How a minibinder learns to grip a MaoC-like domain-containing protein

The target is a MaoC-like domain-containing protein from Alphaproteobacteria, and the sequence shown may be one domain of it.

Target sequence: MGKDLFLDDLVVGQTWHGGPIEMREADIIRFAQEFDPQPMHVDKAEAASGRFGGIIASGWHVAAALMRDFVDKAPFGQTPLLGLKVDDLQWRKAVRPGDVLSVTREIVEIAPSRSKPDRGTISMRITAANQDGDVVMSFLNLIQLPKRRPVPAPIAEAAAAHPPSGS

The binder is a minibinder of 63 residues, and this is its starting sequence: GLTPDQERRLQAVVARLRKVERVALERNPGMSDEDRARLFADHDQFLAKKRRRILREDDDAAR

Here is the predicted structure of the unmutated complex.
């Protein structure tokens, strides 16, 4: 269990290492039978004679596996997170049965909310690589999360000054 | 214990995991000792879970 991290605890460039994620053939076929039943993902014989020479994982399965790893690792602890957006999603290399994936998650932008003082967003670059160091998938994830200590109302301003013209 | 076949299957995963470790260290040359220890702890936990899965799956097939 990691420490709970809130928006104001984070810095750009902060990274987390994830994985290992084993991409087992049975899981690849099972996911694809339900969600992406293209022959290259479900039919061993047809995949073997095809472009990839064997079964490959659905790209959506790889994405789901990365999400499961994030949940299991809980790098922000129990801080409530809301995924808002996925940008620049690239499936760069086929993922094969038996591949073991590693993950790097890096904060590339932090944006406090202009309208909600108790929260903001981060953009996180997610990169997955196989055991040979080949990037298989990458994307930007925009995530909303709360501040630990929202900026208080300007009590000091109210106490220190009555505006000369408005009072 | 594992049977020889089960050991072979586990060792194939171990070999891939050693490659993953090498890549992770190469990509993160400034990795702190704490982060390095966490990476290896995650890998040890993964291997322990894999060993249990191999045993469980063969028991289910043998029923």
């Amino acid at each position: 269990m990691g420490k709970d991290l809130f928006l104001d605890d984070l810095v750009v460039g902060q990274t987390w290492h994830g994985g290992p994620i084993e991409m087992r053939e049975a899981d690849i076929i099972r996911f694809a039978q339900e969600f992406d039943p293209q022959p290259m993902h479900v039919d061993k014989a047809e995949a073997a004679s095809g472009r990839f020479g064997g079964i490959i994982a659905s790209g959506w399965h790889v994405a789901a596996a990365l999400m499961r790893d994030f949940v299991d690792k809980a790098p922000f602890g129990q801080t409530p997170l809301l995924g808002l957006k996925v940008d620049d999603l690239q499936w760069r290399k086929a993922v094969r049965p038996g591949d073991v994936l590693s993950v790097t998650r890096e904060i590339v932008e932090i944006a406090p909310s202009r309208s909600k003082p108790d929260r903001g967003t981060i953009s996180m670059r997610i990169t997955a690589a196989n055991q040979d160091g080949d990037v298989v998938m990458s994307f930007l994830n925009l995530i909303q999360l709360p501040k630990r200590r929202p900026v208080p109302a300007p009590i000091a301003e109210a106490a220190a000054a009555h505006p000369p013209s408005g009072s | 214990g594992l049977t020889p076949d089960q050991e072979r299957r586990l060792q194939a995963v171990v070999a891939r995991l050693r490659k993953v470790e090498r890549v992770a260290l190469e990509r993160n040359p400034g990795m702190s000792d704490e982060d390095r220890a966490r990476l290896f702890a995650d890998h040890d936990q993964f291997l322990a879970k894999k060993r249990r899965r191999i045993l469980r799956e063969d028991d289910d097939a043998a029923r």

Everything below, structures and verdicts alike, is computed; no laboratory measurement of affinity supports any of it.

The first mutant carries two mutations in the binder's second helix, L to H at position 39 and K to E at position 50. In the parent sequence, L39 rests against the target's H17, while K50 packs on the target's E22 and forms a salt bridge with it. The mutant is predicted to bind about as well as its parent, so the parent sequence stays. H39 still rests against H17, but E50 now places a negative charge near the negative E22. That should cost something, and the contacts don't show what makes up for it, though R27 does gain packing on the target's G133.

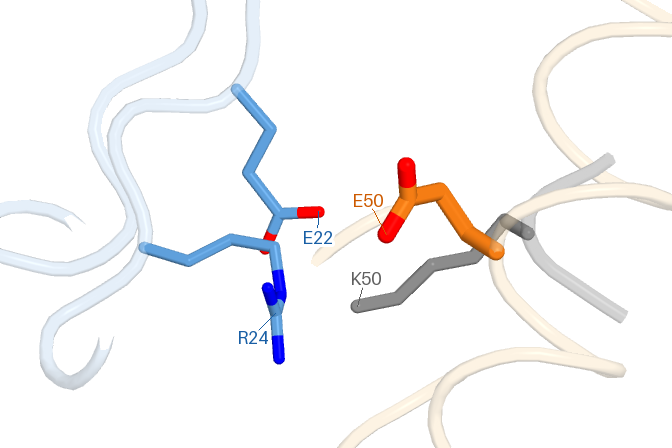
Close-up of K to E at position 50, with the old side chain in gray, the new one in orange and the target's E22 and R24 in blue. Dashes in these pictures mark polar contacts in a single prediction; only those that persist from model to model count as bonds in the text.

Next come R to L at position 27, in the first helix, and L to A at position 55, in the second. R27's side chain hydrogen-bonds to the backbone of the target's G133; L55 has no steady contact with the target. This mutant is a poorer predicted binder, and the parent sequence is kept. L27 makes only slight contact with S102, T104 and A129, although the binder's N28 picks up a hydrogen bond to T104. A likely reason is that leucine, being nonpolar, cannot replace arginine's hydrogen bond.

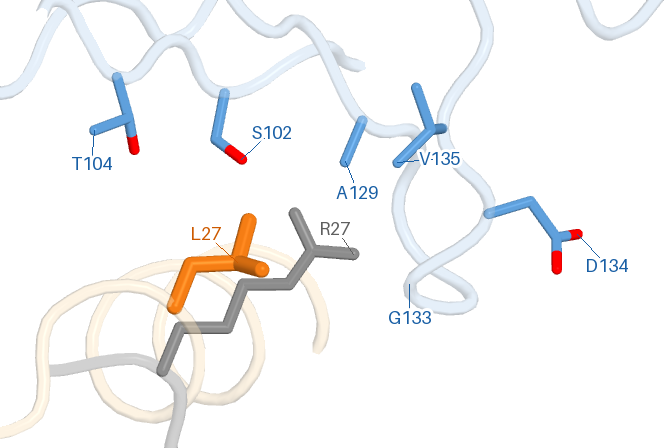
Close-up of R to L at position 27, with the target's S102, T104, A129, G133, D134 and V135.

The following mutant pairs L to R at position 17 with R to K at position 53. L17, on the first helix, packs on the target's P20. R53, on the second, packs on R24 despite the like charges. By the model, the mutant is much less likely to bind, and neither mutation is carried forward. The prediction no longer settles on a trustworthy placement, so there are no new contacts to read. Since K53 keeps the positive charge, the larger chemical change is at position 17, where a charged side chain probably suits nonpolar P20 badly. The pair was not separated, however.

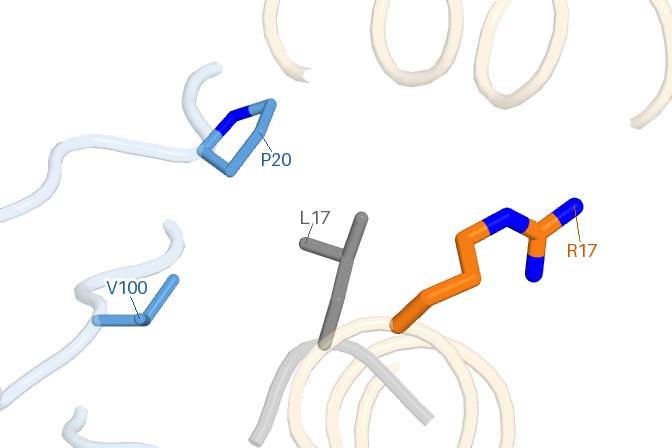
Close-up of L to R at position 17, laid onto the earlier design's pose, with the target's P20 and V100.

Two neighbors on the second helix change next: F to V at position 46 and K to Y at position 50. F46 packs on the target's P20 and E22, and K50 packs on E22 and forms its salt bridge. The pair is predicted to diminish binding greatly, so the parent sequence remains. Again the modelled complex is too uncertain to interpret. The mutant gives up both an aromatic ring and a positive charge beside E22, and either loss could plausibly contribute.

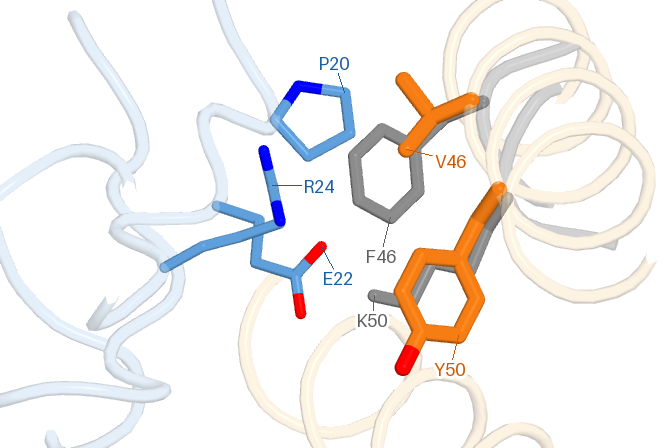
Close-up of F to V at position 46 and K to Y at position 50, laid onto the earlier design's pose, with the target's P20, E22 and R24.

Now the first helix takes K to R at position 19 and R to Q at position 27. K19 packs on the target's Q131 and forms a salt bridge with D132, while R27 holds the backbone of G133 through its side chain. The mutant is less likely to bind, by the model, and the parent sequence stands. No dependable pose comes with it. Arginine keeps the charge that D132 calls for, whereas glutamine gives up the charge at position 27, so the second mutation is the easier one to suspect, without proof.

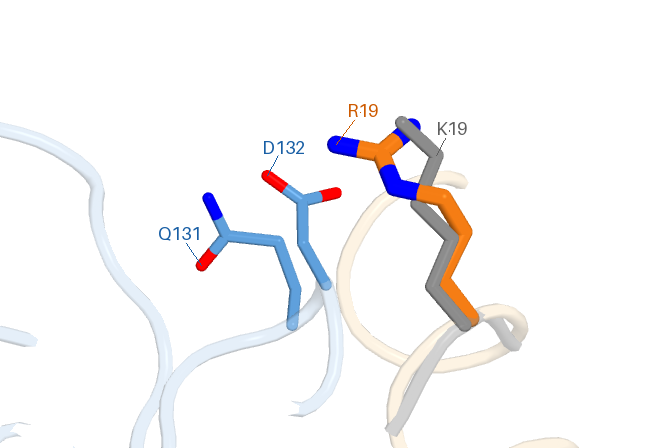
Close-up of K to R at position 19, with the target's Q131 and D132.

In the next mutant, L becomes F at position 17 and V becomes N at position 23, both on the first helix. L17 packs on the target's P20 and V23 on G133. The model rates this a far poorer binder, and the parent sequence is retained. The placement of the mutant is unclear, so the contacts cannot say which change matters more. Perhaps phenylalanine is too bulky at 17, or asparagine too polar at 23.

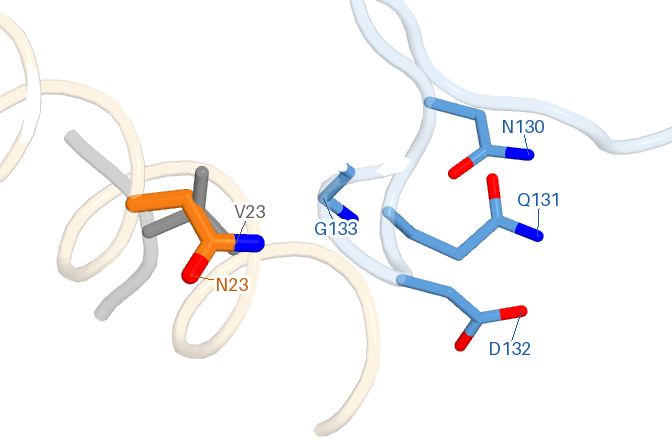
Close-up of V to N at position 23, with the target's N130, Q131, D132 and G133.

Then come A to H at position 24, on the first helix, and D to E at position 60, near the end of the second. A24 only grazes the target's H17, and D60 has no steady contact. This mutant is predicted to boost binding by a large margin, and both mutations join the parent sequence. H24 now packs on H17, S102 and T104. Elsewhere V20 reaches S102, N28 hydrogen-bonds to T104, and D35 packs on W16. E60 still touches nothing, so the gain more likely comes from the histidine, whose larger, polar ring fills a spot that alanine leaves mostly empty.

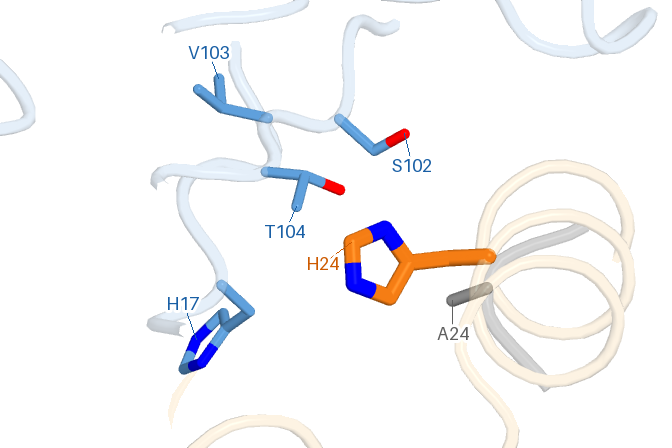
Close-up of A to H at position 24, with the target's H17, S102, V103 and T104.

Position 24 changes again, from H to Q, together with D to E at position 33, a residue on the second helix without steady target contact. H24 has the packing on H17, S102 and T104 just described. The result is a poorer predicted binder, and H24 stays in the parent sequence. Q24's side chain hydrogen-bonds to the backbone of the target's G18 and packs on S102, but its contacts with H17 and T104 are gone. N28 now packs on T104, while V20 loses S102 and K50 loses its packing on E22. The likely shortfall is the aromatic ring, which glutamine lacks.

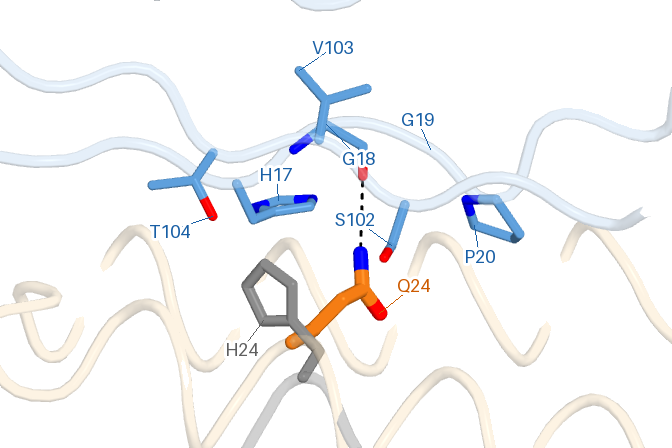
Close-up of H to Q at position 24, with the target's H17, G18, G19, P20, S102, V103 and T104.

Two acidic residues of the second helix are replaced next: D to K at position 35 and E to A at position 57. D35 packs on the target's W16 and H17 and hydrogen-bonds to H17, including its backbone. E57 forms a salt bridge with R24. The mutant is much less likely to bind, by the model, so the parent sequence is unchanged. K35 hydrogen-bonds to T15 instead, and A57 makes no steady contact. D42 gains packing on K73, but V20 loses S102, and H24 loses S102 and T104. Leaving R24 without its acidic partner is one probable cost; the swap at 35 may be another.

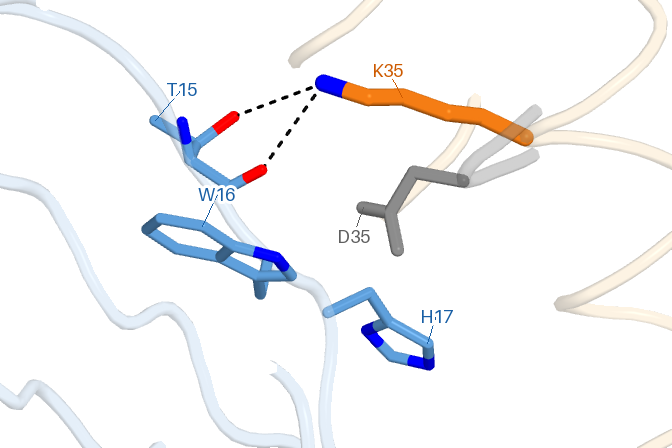
Close-up of D to K at position 35, with the target's T15, W16 and H17.

The next pair is R to K at position 27 and K to L at position 50. R27 packs on the target's G133 and hydrogen-bonds to its backbone; K50 packs on E22 and forms a salt bridge with it. The pair is predicted to diminish binding, and the parent sequence holds. K27 keeps the hydrogen bond, but L50 has only a passing contact with E22. V13 now packs on E22 and R53 forms a salt bridge with it, while V20 loses S102, and H24 loses S102 and T104. An uncharged leucine next to an acidic residue is the likelier weak point.

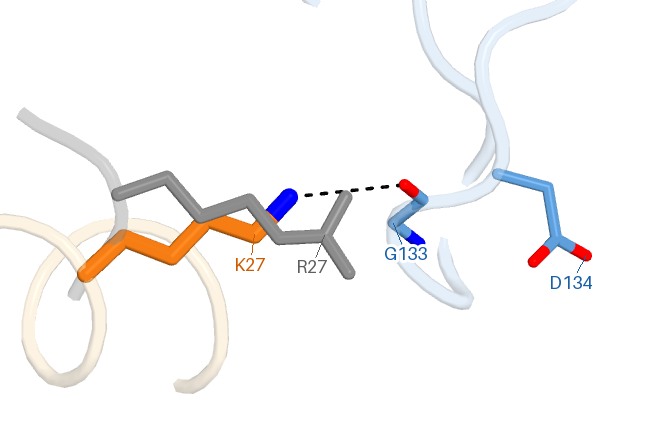
Close-up of R to K at position 27, with the target's G133 and D134.

Now R becomes Y at position 16, on the first helix, and R becomes L at position 38, on the second. R16's side chain hydrogen-bonds to the backbone of the target's G98 and packs on G98 and V100. R38 lies at the edge, with slight contact to M1, G2 and H17. The mutant is a far poorer predicted binder, and neither mutation is kept. The model cannot place it with any assurance. Tyrosine has neither arginine's charge nor its reach, which may be why it fails to stand in for R16, though the change at 38 could also play a part.

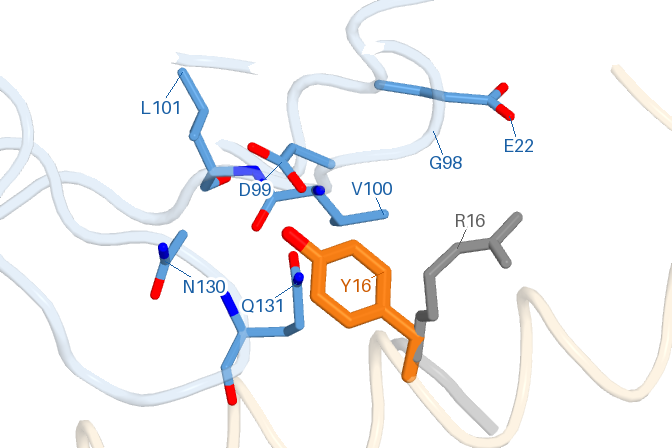
Close-up of R to Y at position 16, laid onto the earlier design's pose, with the target's E22, G98, D99, V100, L101, N130 and Q131.

The mutations that follow are V to E at position 20 and R to I at position 53. V20 packs on the target's V100, S102 and Q131, and R53 packs on R24. Binding is predicted to drop sharply, so the parent sequence carries on. With no reliable pose, only the chemistry offers a hint: glutamate puts a negative charge where valine had met nonpolar V100. The loss of R53 remains a possible contributor.

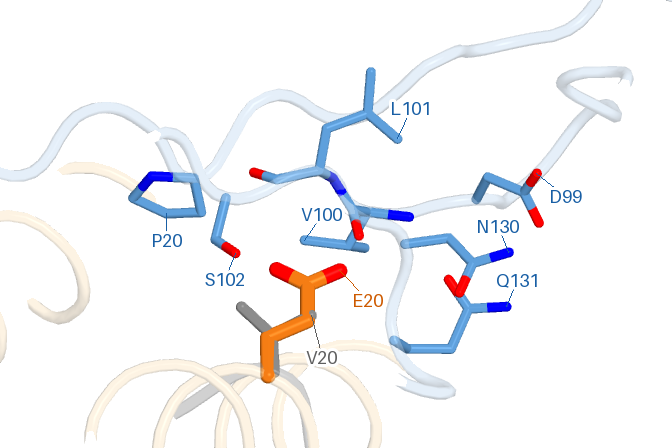
Close-up of V to E at position 20, laid onto the earlier design's pose, with the target's P20, D99, V100, L101, S102, N130 and Q131.

Next are M to L at position 31, in the loop between the helices, and L to A at position 39. M31 lightly touches the target's T15 and H17, and L39 packs on H17. By the model, this mutant is much less likely to bind, and the parent sequence is kept. L31 loses steady contact altogether and A39 only grazes H17. V20 also loses S102, H24 loses T104, and N28 loses its hydrogen bond to T104. Alanine is probably too small to cover H17 from position 39.

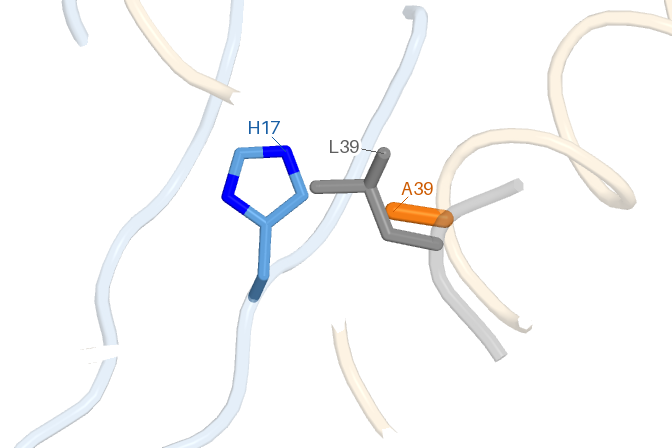
Close-up of L to A at position 39, with the target's H17.

Back on the first helix, V becomes A at position 20 and R becomes K at position 27. V20 packs on the target's V100, S102 and Q131; R27 packs on G133 and hydrogen-bonds to its backbone. This is a better predicted binder, and both mutations enter the parent sequence. A20 keeps V100 and Q131 but gives up S102, while K27 preserves both of the old contacts. K19 now packs on D132, H24 hydrogen-bonds to H17, and N28 packs on H17. In exchange, R16 loses V100, and H24 loses its packing on H17 and T104. Perhaps the smaller alanine lets the neighboring side chains settle better, but the pair is not separated.

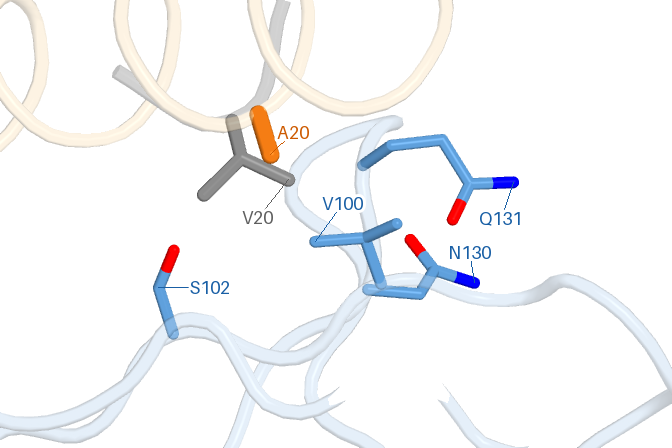
Close-up of V to A at position 20, with the target's V100, S102, N130 and Q131.

The next mutant has R to H at position 16 and K to M at position 50. R16 packs on the target's G98 and hydrogen-bonds to its backbone. K50 forms a salt bridge with E22, though it also sits near the like-charged R24. The outcome is a poorer predicted binder, and the parent sequence stays. The binder shifts to a different pose, in which H16 hydrogen-bonds to S102 and to the backbone of A129 and N130, and also packs on S102, A129, N130 and Q131. M50 packs on V100. Even with these many contacts, the charge pairing with E22 is lost, which may explain part of the decline.

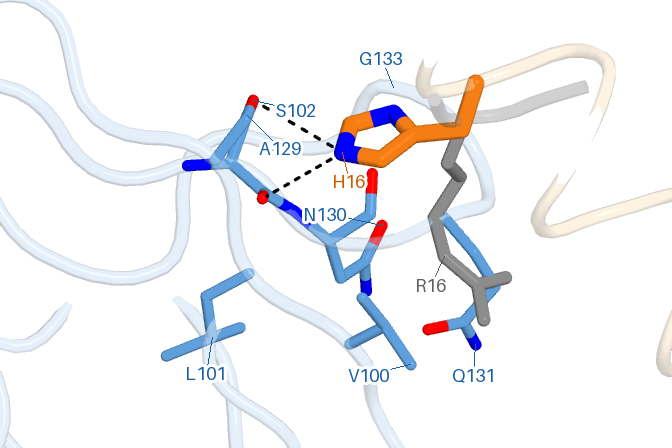
Close-up of R to H at position 16, with the old binder laid onto the new pose and the target's V100, L101, S102, A129, N130, Q131 and G133.

Two more first-helix positions change: A to P at position 12 and L to V at position 17. A12 has no steady contact with the target, and L17 packs on P20. The pair is predicted to boost binding, and both mutations are carried forward. V17 now packs on V100 as well as P20, and H24 regains its packing on H17, although K27 loses the hydrogen bond to the backbone of G133. P12 still touches nothing. The compact, nonpolar valine seems to suit this nonpolar patch, but the contacts cannot rule out a contribution from the proline.

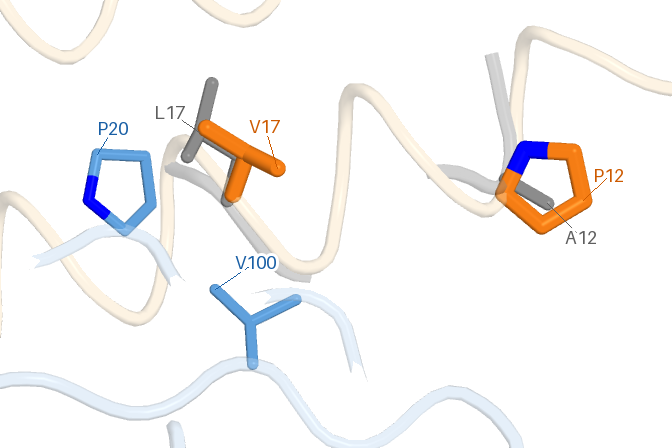
Close-up of L to V at position 17 and A to P at position 12, with the target's P20 and V100.

Then R becomes E at position 16 and K becomes Y at position 19. R16 holds the backbone of the target's G98, while K19 packs on Q131 and D132 and forms a salt bridge with D132. The model expects far weaker binding, and the parent sequence remains. No clear placement emerges. The mutant removes two positive charges from the side of the binder that faces D132, and adds a negative one, a plausible source of trouble.

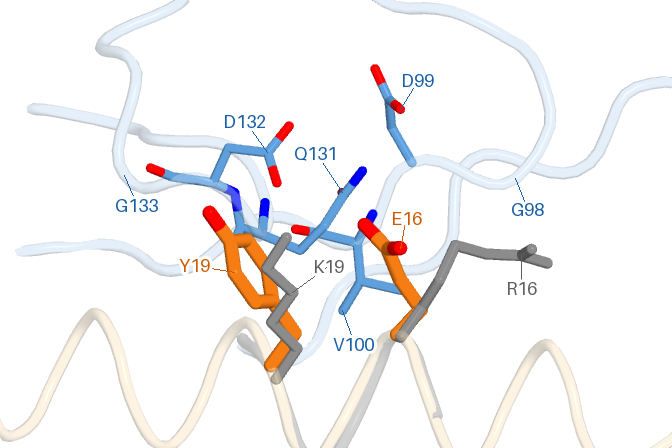
Close-up of R to E at position 16 and K to Y at position 19, laid onto the earlier design's pose, with the target's G98, D99, V100, Q131, D132 and G133.

On the second helix, D becomes N at position 42 and F becomes H at position 46. D42 packs on the target's K73, and F46 on P20 and E22. There is essentially no change in predicted binding, so the parent sequence is not replaced. N42 still packs on K73. H46 keeps P20 and adds a hydrogen bond to E22, while V17 loses P20. That gain and that loss may roughly cancel.

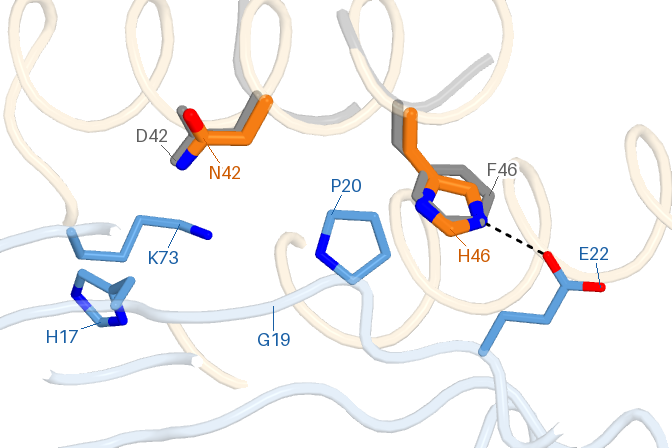
Close-up of D to N at position 42 and F to H at position 46, with the target's H17, G19, P20, E22 and K73.

The last mutant combines V to I at position 17 with F to Y at position 46. V17 packs on the target's P20 and V100, and F46 on P20 and E22. Predicted binding is again level with the parent sequence, which stands. I17 and Y46 keep all those contacts, and Y46 adds a hydrogen bond to E22. Both substitutions are conservative, which fits the even result.

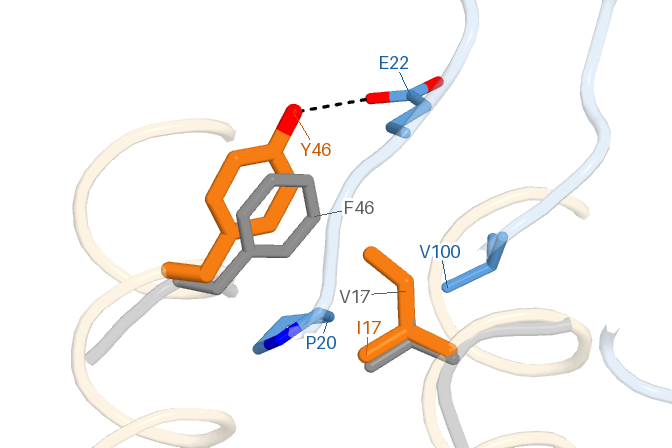
Close-up of F to Y at position 46 and V to I at position 17, with the target's P20, E22 and V100.

The best design is therefore the mutant that brought in P12 and V17, which also carries A20, H24, K27 and E60. It is predicted to bind far better than the starting design, and its modelled interface is confident.

Final binder sequence: GLTPDQERRLQPVVARVRKAERVHLEKNPGMSDEDRARLFADHDQFLAKKRRRILREDDEAAR

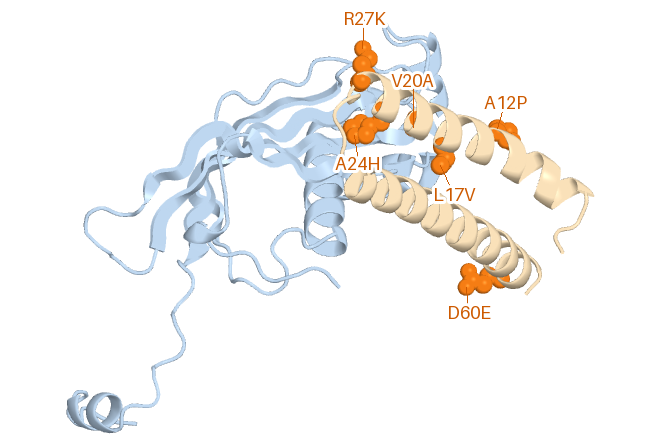
The whole final complex, with the target in pale blue, the binder in pale orange and the side chains that differ from the start as orange spheres.

What does this target want from a binder? The predictions favor a first helix that is small and nonpolar in the middle and positively charged around it. Position 17 meets the target's P20 and V100, and leucine, valine and isoleucine all serve there, while the mutants with arginine or phenylalanine fare much worse. Position 20 also faces V100 and appears to suit alanine or valine, but not glutamate. Arginine at 16 reaches the backbone of G98, and every mutant that replaces it is predicted to lose binding. Lysine at 19 pairs with D132. Position 27, beside G133, accepts arginine or lysine, whereas the mutants with leucine or glutamine do worse.

The target's H17 is the other center of the interface. Histidine at 24 comes with the largest predicted gain, and glutamine there looks weaker. Position 39 needs enough side chain to cover H17: leucine and histidine do, while alanine appears too small.

On the second helix, position 46 favors an aromatic ring against P20 and E22, whether phenylalanine, tyrosine or histidine. Acidic residues at 35 and 57 face H17 and R24, and losing both together is costly. Position 42, next to K73, tolerates either aspartate or asparagine. Lysine at 50 pairs with E22; glutamate holds level there in one early mutant, but those with leucine, methionine or tyrosine all do worse.

The things to avoid, then, are charge in the patch around P20 and V100, loss of the positive side chains near G98 and D132, and shrinking the residues that cover H17 and P20. Because the mutations came in pairs, most of these single-position lessons are inferences, best treated as starting points for testing one change at a time.